The target was hydroxymyristoyl-ACP dehydratase from Bacteroidaceae, possibly a single domain of it.

Target sequence: MLLENFYKIIHIKEREDGKQEIEIELNPGHVLYQGHFPGQPVVPGVCTLQIIKESAEQIASQPLQYVQIASSKFLSAINPLETPLLQLFIRLEKTEEHLFKLQAEGICNGKEFIKLKAVLMASKYQ

Starting nanobody, numbered sequentially rather than by an antibody scheme: QVQLQESGGGLVQAGGSLRLSCAASGSISSIDEAGWYRQAPGKQREFVAISIAGLDLYAGSVKGRFTISRDNAKNTVYLQMNSLEPEDTAVYYCNVDIDFKEYWGQGTQVTVSA

A model of the two together, with the target as the first chain:
């Protein structure tokens, strides 16, 4: 919801090492950037977490939610006007019923912007 | 650099128990995730158990029989395997993640005879 018209997934490609490569195009004109921050748009860290979750939902073909974030590093800020393209590398491993281990890293303009390890759960079975 | 040393494998009759150990040494800040995977001949490596973010998670085929645990003071991860079945025969690999770097042990053979 919050991320409507914020970005789009361009490609999803499975790599030989079992990770999924996802190419993301940000919308640099999104209204959120008027407030975050005027004159210097920056992708909020919570939005990058949401993008990763929604990418994992595409990989798993079902709705997911974060159960626990084991670790995260926010390594660089993303200015969508400088480059709107992100690459994500996601490993999603089913563990127990309805639970997934998530490993993700994001690259923007050759720089890492996030590394994430988390547990996700299938949302459909409330 | 982190090195993992696995031990505790061997031959056991069905219904028996084994305890695997995986000792981590070297430059260890904190273990974000620790786990056990296994690979039977001709099969892909599969998930067995993982300790992550305060959760202990198990593959359905081992849940209730296997228990993962840690001793953080010794930087050691354990897998207690009870009620072993011939289908548990595999090379068991320890895996840890420290500061987003993944480390694997060399593997220890577990053989369960009928």
């Amino acid at each position: 919801m919050l991320l409507e018209n914020f970005y789009k997934i361009i490609h999803i490609k499975e790599r030989e090492d079992g990770k999924q490569e996802i190419e993301i195009e940000l919308n640099p004109g999104h209204v959120l950037y008027q407030g975050h921050f005027p004159g210097q748009p920056v992708v909020p860290g919570v939005c990058t977490l949401q993008i990763i979750k929604e990418s994992a939902e595409q990989i798993a073909s079902q709705p997911l939610q974060y159960v626990q974030i084991a670790s995260s590093k926010f390594l660089s800020a993303i200015n969508p006007l400088e480059t709107p393209l992100l690459q994500l590398f996601i490993r999603l491993e089913k563990t127990e019923e309805h639970l997934f281990k998530l490993q993700a890293e994001g690259i923007c303009n050759g720089k890492e912007f996030i590394k994430l390890k988390a547990v996700l759960m299938a949302s459909k079975y409330q | 650099q982190v090195q993992l040393q696995e031990s505790g494998g061997g031959l056991v009759q069905a219904g028996g128990s084994l305890r695997l150990s995986c000792a981590a040494s070297g430059s260890i800040s904190s273990i974000d995730e620790a786990g056990w995977y296994r690979q039977a001949p001709g099969k892909q490596r599969e998930f067995v158990a993982i300790s992550i973010a305060g959760l202990d998670l198990y593959a359905g085929s081992v849940k209730g029989r296997f228990t993962i645990s840690r001793d953080n003071a010794k930087n050691t991860v354990y897998l207690q395997m009870n009620s072993l079945e011939p289908e548990d025969t595999a090379v068991y690999y320890c895996n840890v993640d420290i500061d987003f770097k993944e480390y694997w042990g060399q593997g220890t053979q577990v053989t369960v005879s009928a």

All structures and changes in binding described here were predicted, and none was measured.

Consider Y58F, in the binder's CDR2. Relative to the starting sequence, predicted affinity was essentially unchanged, and the mutation was not kept. Y58 hydrogen-bonded to target E96 through its backbone, which phenylalanine did equally well, so the hydroxyl appeared dispensable. A hydrogen bond from binder Y37 to target K101 also disappeared, at no evident cost.

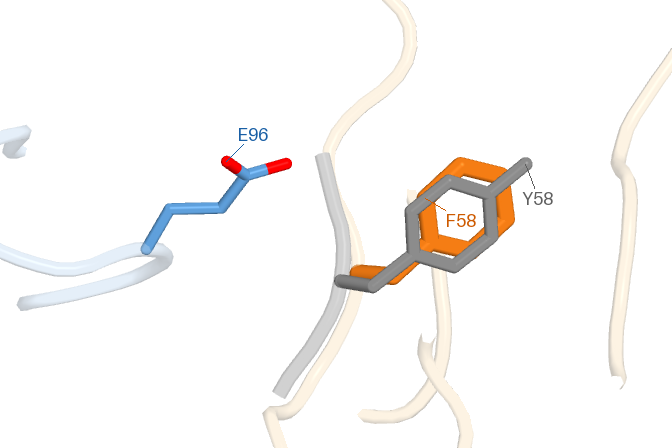
Y58F beside target E96, with the old side chain gray, the new one orange and target residues blue. The close-ups each come from a single predicted structure, whose polar contacts are dashed; some don't hold up in repeat predictions, and the text doesn't count them.

For the mutant combining L57Q in CDR2 with F100Q in CDR3, predicted binding was far worse. L57 had rested against target T95 and E96, while the F100 ring lay across target S71, S72, K73, K115 and L116. With glutamine at both positions, the binder could not be placed reliably. Losing nonpolar surface was a plausible cause, though the effect could not be divided between the mutations.

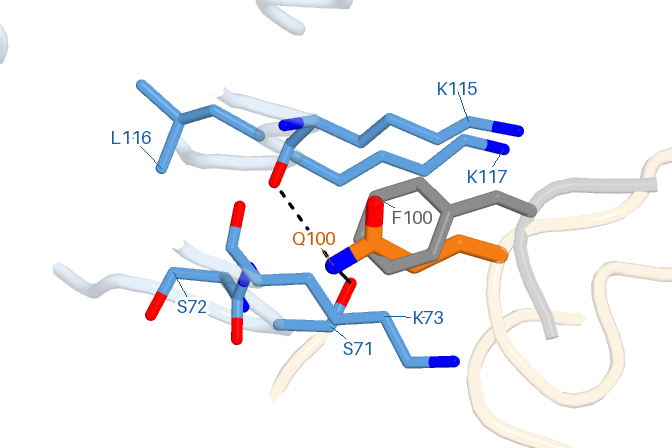
F100Q with target S71, S72, K73, K115, L116 and K117.

With D32S in CDR1 and L55S in CDR2, the target was expected to be held much more weakly. D32 had only grazed target S71, whereas L55 made a hydrophobic contact with target V119. Serine is too short and polar to replace a leucine in such a contact, which may have mattered, but the mutant gave no dependable complex and neither mutation was tested alone.

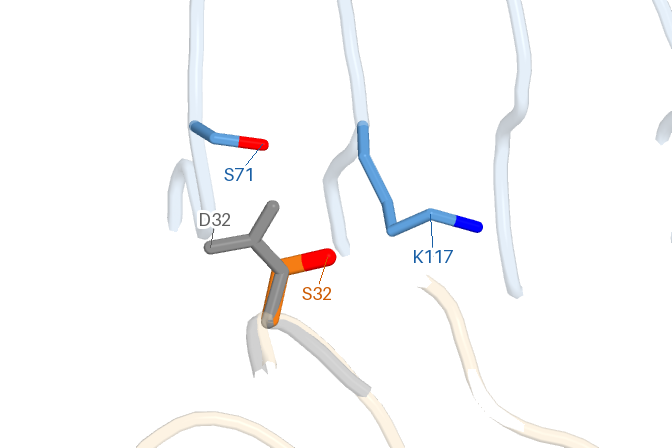
D32S, laid onto the earlier design's pose, near target S71 and K117.

Pairing D32Y in CDR1 with D97E in CDR3 lowered predicted affinity relative to the parent sequence. Tyrosine put a large ring where D32 had skimmed target S71, and glutamate lengthened an acid that already lay against target K117 and formed a salt bridge with it. The mutant's binding mode was uncertain, so neither crowding nor a displaced charge could be confirmed.

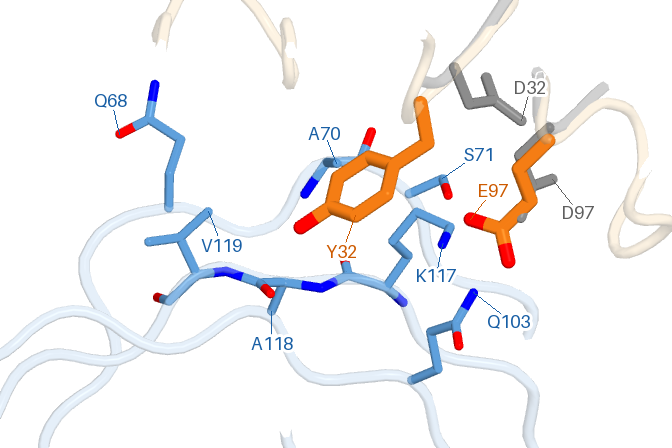
D32Y and D97E, laid onto the earlier design's pose, with target residues including S71, Q103 and K117.

For the E33D mutant, in CDR1, the modelled interface bound better. E33 had pressed against target K101 and K117 and formed salt bridges with them. Aspartate kept the salt bridges without the close packing, and binder Y37 lost its hydrogen bond to target K101. The shorter, less flexible acid may have served these lysines with less crowding. This mutant became the parent sequence.

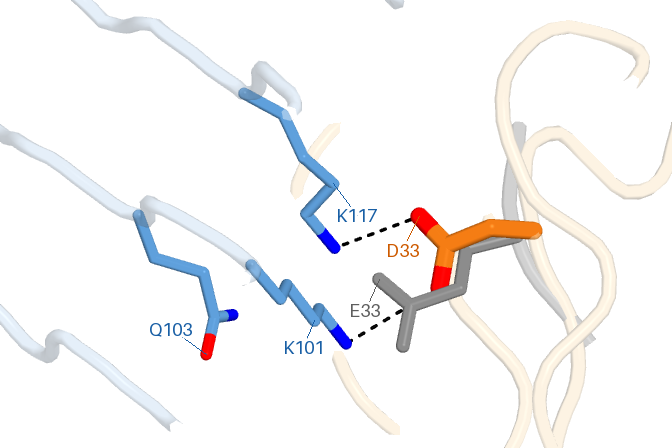
E33D with target K101, Q103 and K117.

When A53P in CDR2 and D99S in CDR3 were introduced, the computed hold on the target was much weaker. A53 had sat against target Q68 and A70, and D99 had formed a salt bridge with target K73. Proline restricts the backbone and serine removes the charge, so either could have been responsible. No trustworthy complex emerged to distinguish them.

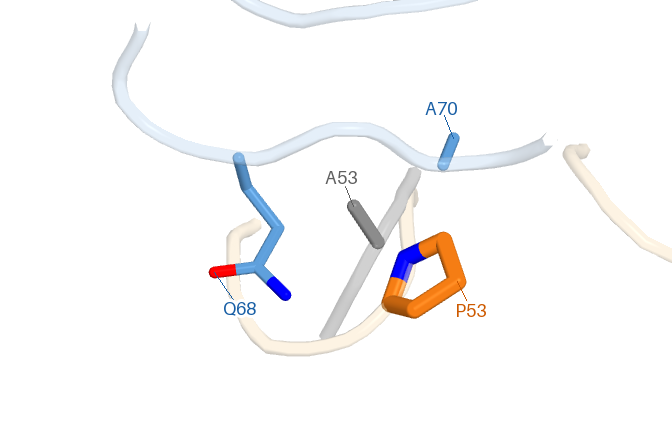
A53P, laid onto the earlier design's pose, beside target Q68 and A70.

Consider A53R with D56E, both in CDR2. Predicted affinity fell far below that of the parent sequence. Arginine replaced the methyl group nestled against target Q68 and A70 with a long, charged side chain, while glutamate extended an acid that had only brushed target E96. Crowding or charge repulsion was conceivable, but the binder's position was too uncertain to show either.

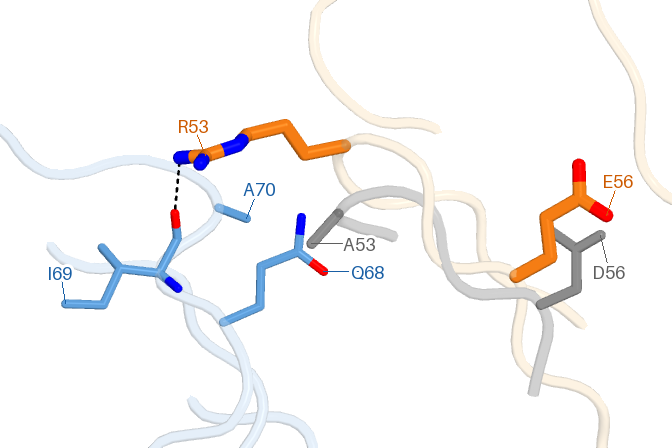
The A53R and D56E mutant near target Q68, I69 and A70.

For A53S alone, predicted binding was worse. Serine preserved the contacts with target Q68 and A70 and added a hydrogen bond to Q68, so the contacts themselves did not explain the decline. A hydroxyl gives up its bonds to water when it enters an interface, and the new bond may not have repaid that cost. The site appeared to favor a small, nonpolar side chain.

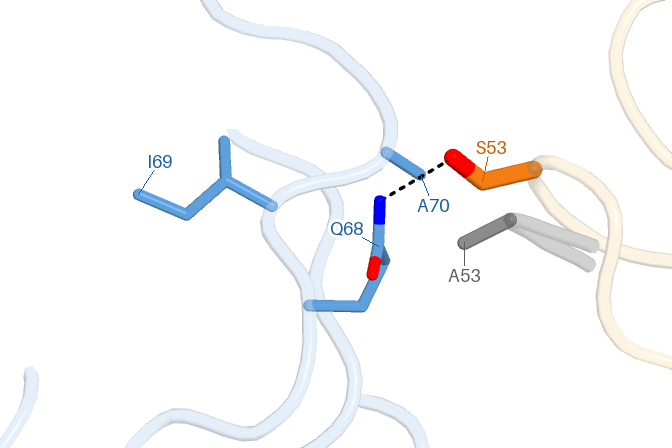
A53S with target Q68, I69 and A70.

With D33E in CDR1 and D97Y in CDR3, the target was predicted to be held far more weakly. D33 had paired with target K101 and K117, and D97 with K117. The mutant restored the longer acid at 33 and replaced the charge at 97 with a bulky ring, and it found no well-defined position on the target. Disrupted charge pairing around K117 was a reasonable, unconfirmed explanation.

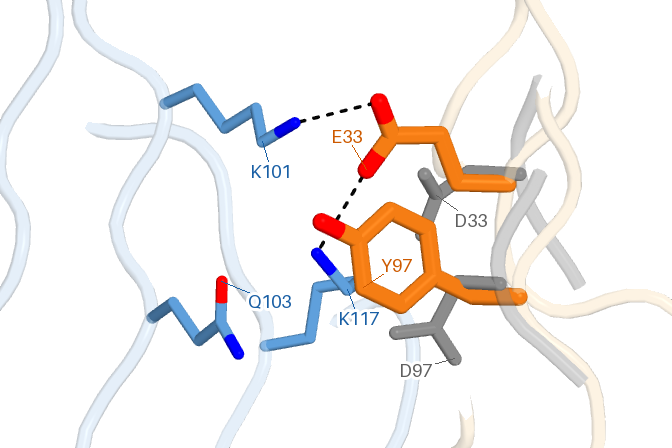
D97Y and D33E with target K101, Q103 and K117.

Combining I52Q in CDR2 with F100N in CDR3 sharply lowered predicted affinity. In the parent sequence, I52 lay against target A70, K101 and V119, and F100 covered target S71 to K73 and K115 to K117. Both hydrophobic side chains became polar amides, and no reliable complex was obtained. The result suggested that these strands needed nonpolar cover, without showing which position mattered more.

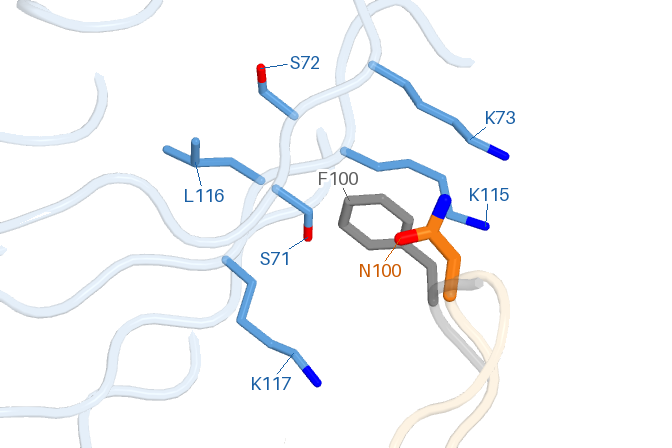
F100N, laid onto the earlier design's pose, with target S71 to K73 and K115 to K117.

For the mutant carrying I50V and G54Q, both in CDR2, predicted binding was better. I50 had touched target K101, but the smaller valine made no lasting contact with the target. G54 had made none either, and glutamine came lightly against target Q68. These small changes did not clearly explain the gain, and neither mutation could be credited alone. Both joined E33D in the parent sequence.

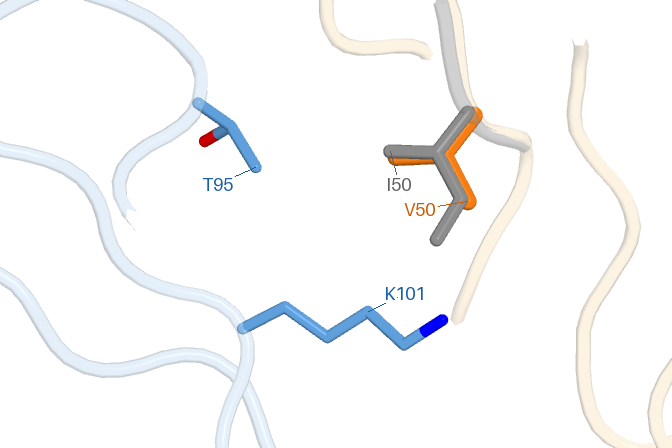
I50V with target T95 and K101.

When A53Y and D56T were made together in CDR2, the modelled hold on the target weakened greatly. Tyrosine brought a large ring to the spot where alanine met target Q68 and A70, and threonine replaced an acid only marginally in contact with target E96. The mutant could not be positioned with confidence. This fitted a preference for alanine at 53, although D56T may have contributed.

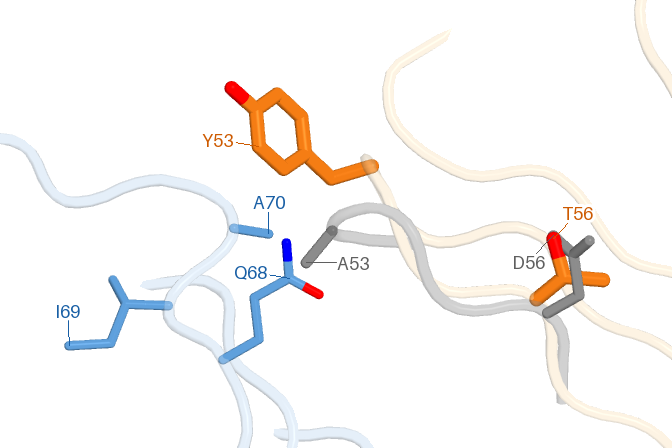
The A53Y and D56T mutant near target Q68, I69 and A70.

Consider D33E in CDR1 with F100L in CDR3. Against the parent sequence, predicted affinity was much lower, and the binding mode was unresolved. Glutamate lengthened the acid paired with target K101 and K117. Leucine kept position 100 hydrophobic but lacked the flat ring that had spanned target S71 to K73 and K115 to K117. Shape may therefore have mattered there, though the accompanying D33E left that in doubt.

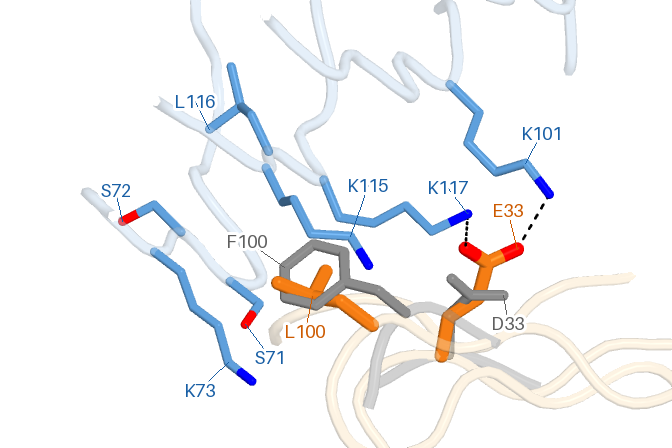
F100L and D33E with target residues including S71, K73, K101, K115 and K117.

For the mutant with D33E and D97E, the computed interface bound far worse. Both longer acids kept their salt bridges. E33 also pressed against target K101 and K117, and E97 gained a hydrogen bond to target Q103. Elsewhere, binder Y37 regained its bond to target K101, and binder I52 came against target K117 while binder F100 lost touch with it. The added length may have forced a less favorable arrangement around that lysine, despite the new contacts.

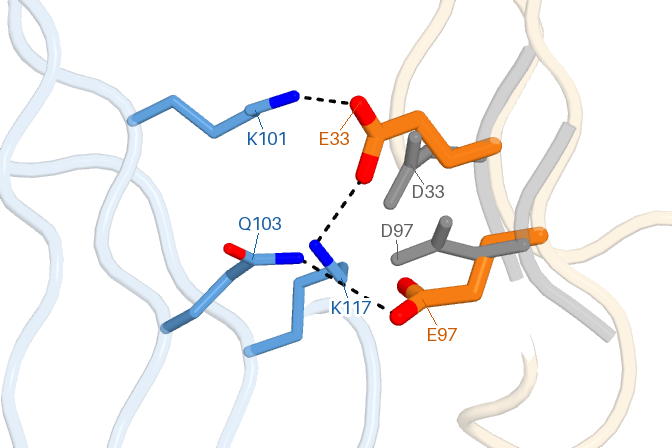
D33E and D97E with target K101, Q103 and K117.

With D33E alone, the target was expected to be held more weakly. As in the starting sequence, glutamate lay against target K101 and K117 as well as forming salt bridges with them, and binder Y37 hydrogen-bonded to K101. The reversal agreed with the earlier gain from E33D: aspartate was favored in both backgrounds, although glutamate made more extensive contact.

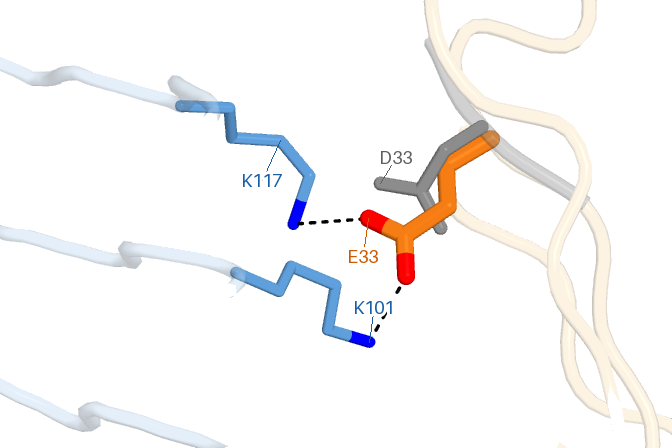
D33E with target K101 and K117.

Introducing D32N in CDR1 raised predicted affinity relative to the parent sequence. By this stage D32 hydrogen-bonded to target S71. Asparagine kept that bond and settled more closely against S71, and binder Q54 gained a backbone hydrogen bond to target Q68. A neutral amide of the same size as aspartate was probably easier to bury beside an uncharged serine. D32N was carried into the parent sequence.

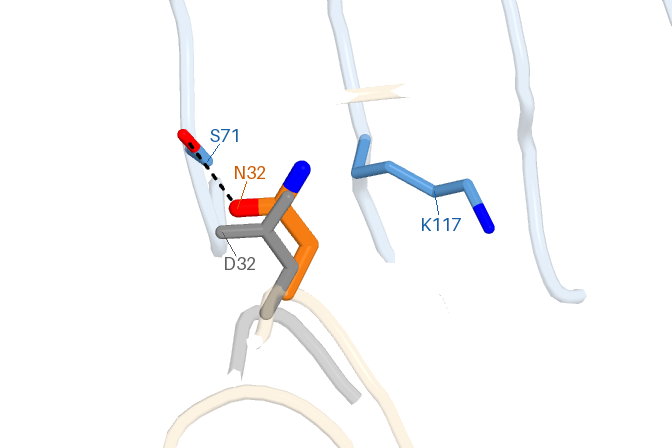
D32N with target S71 and K117.

For D97E alone, in CDR3, predicted binding was far worse. Glutamate kept the salt bridge to target K117 and reached target Q103 with a hydrogen bond, but no longer lay closely along the lysine. Binder N32 also lost its packing against target S71, and binder Q54 its backbone bond to target Q68. The longer acid seemed to unsettle the neighboring loops. The contacts did not explain why the earlier pairing with D32Y, on a different parent sequence, had cost less.

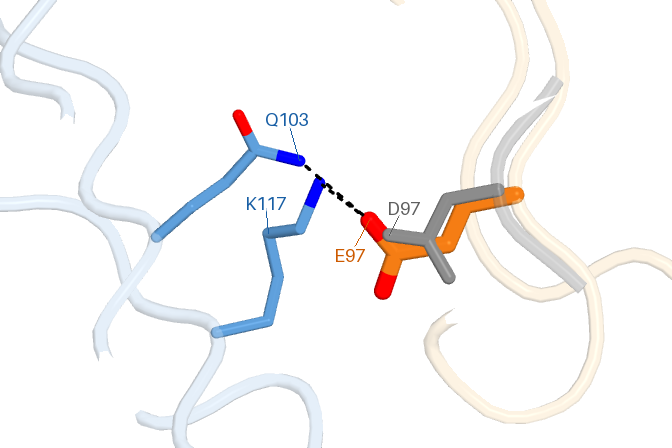
D97E with target Q103 and K117.

With L57I in CDR2, the predicted hold on the target was much weaker. Leucine had contacted target T95, E96 and V119. Isoleucine kept E96 and V119 but exchanged T95 for target L99, and binder K63 no longer rested against E96. The two side chains have the same size and similar hydrophobicity, so branching closer to the backbone probably spoiled the fit.

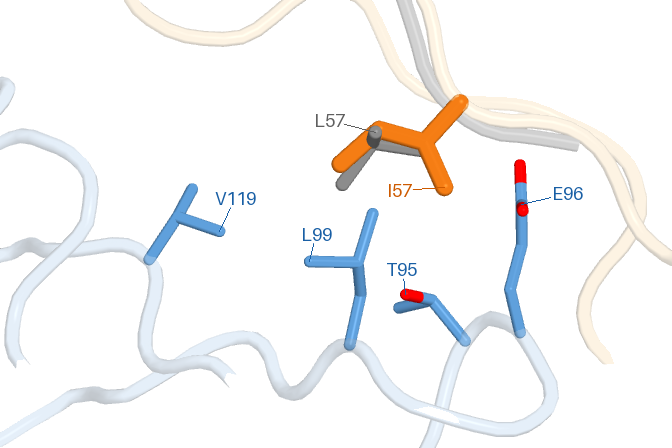
L57I with target T95, E96, L99 and V119.

Consider F100W in CDR3. Predicted affinity was lower than for the parent sequence. Tryptophan covered the same target residues, S71 to K73 and K115 to K117, and binder D33 moved against K117. However, binder D99 lost its salt bridge to target K73, binder N32 its packing against target S71, and binder Q54 its backbone bond to target Q68. The larger ring appeared to fit only at its neighbors' expense.

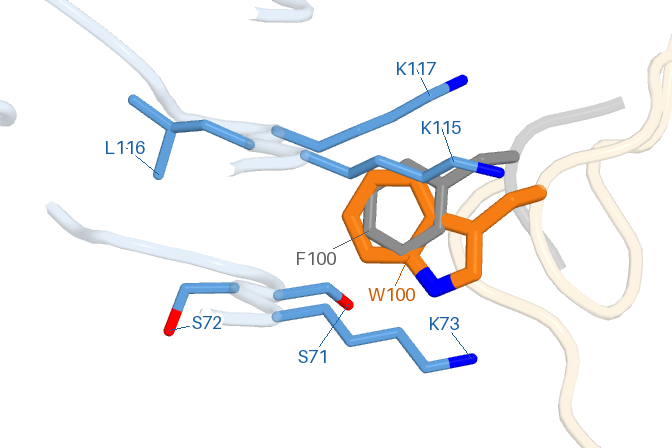
F100W with target S71 to K73 and K115 to K117.

The best design carried D32N, E33D, I50V and G54Q. It was predicted to bind far better than the starting nanobody, with a confidently modelled interface.

Final sequence: QVQLQESGGGLVQAGGSLRLSCAASGSISSINDAGWYRQAPGKQREFVAVSIAQLDLYAGSVKGRFTISRDNAKNTVYLQMNSLEPEDTAVYYCNVDIDFKEYWGQGTQVTVSA

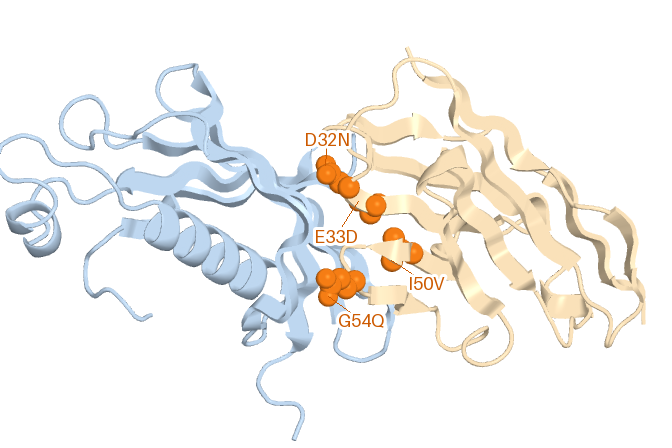
The whole final complex, with the target pale blue, the binder pale orange and the side chains that differ from the start as orange spheres.

The predictions favored a binder that met this target's exposed strands with short acids and closely fitted hydrophobic side chains. Target K101 and K117 were best served by aspartates, with binder D33 pairing with both and D97 with K117. Binder D99 paired with target K73. Binder F100 covered target S71 to K73 and K115 to K117, where phenylalanine outperformed tryptophan and smaller replacements fared badly, though only in double mutants. Beside target S71, a neutral asparagine was preferred to aspartate at binder position 32.

In CDR2, the predictions favored alanine at 53 against target Q68 and A70, and leucine at 57 against target T95, E96 and V119. Binder I52 and L55 added nonpolar contact around target V119, while V50 and Q54 were supported only as a pair. Binder Y58 bonded to target E96 through its backbone and tolerated phenylalanine. Framework residues Y37, F47 and K63 met target E93, T95 and E96, respectively, but were never varied.

The predictions argued against lengthening the acids at 33 and 97, changing the branching at 57, enlarging the ring at 100 or adding a hydroxyl at 53. Less directly, they also disfavored bulky residues at 53 and polar replacements at 52, 55, 57 and 100. A new hydrogen bond was a poor guide by itself, since several mutants gained one and were still predicted to bind more weakly.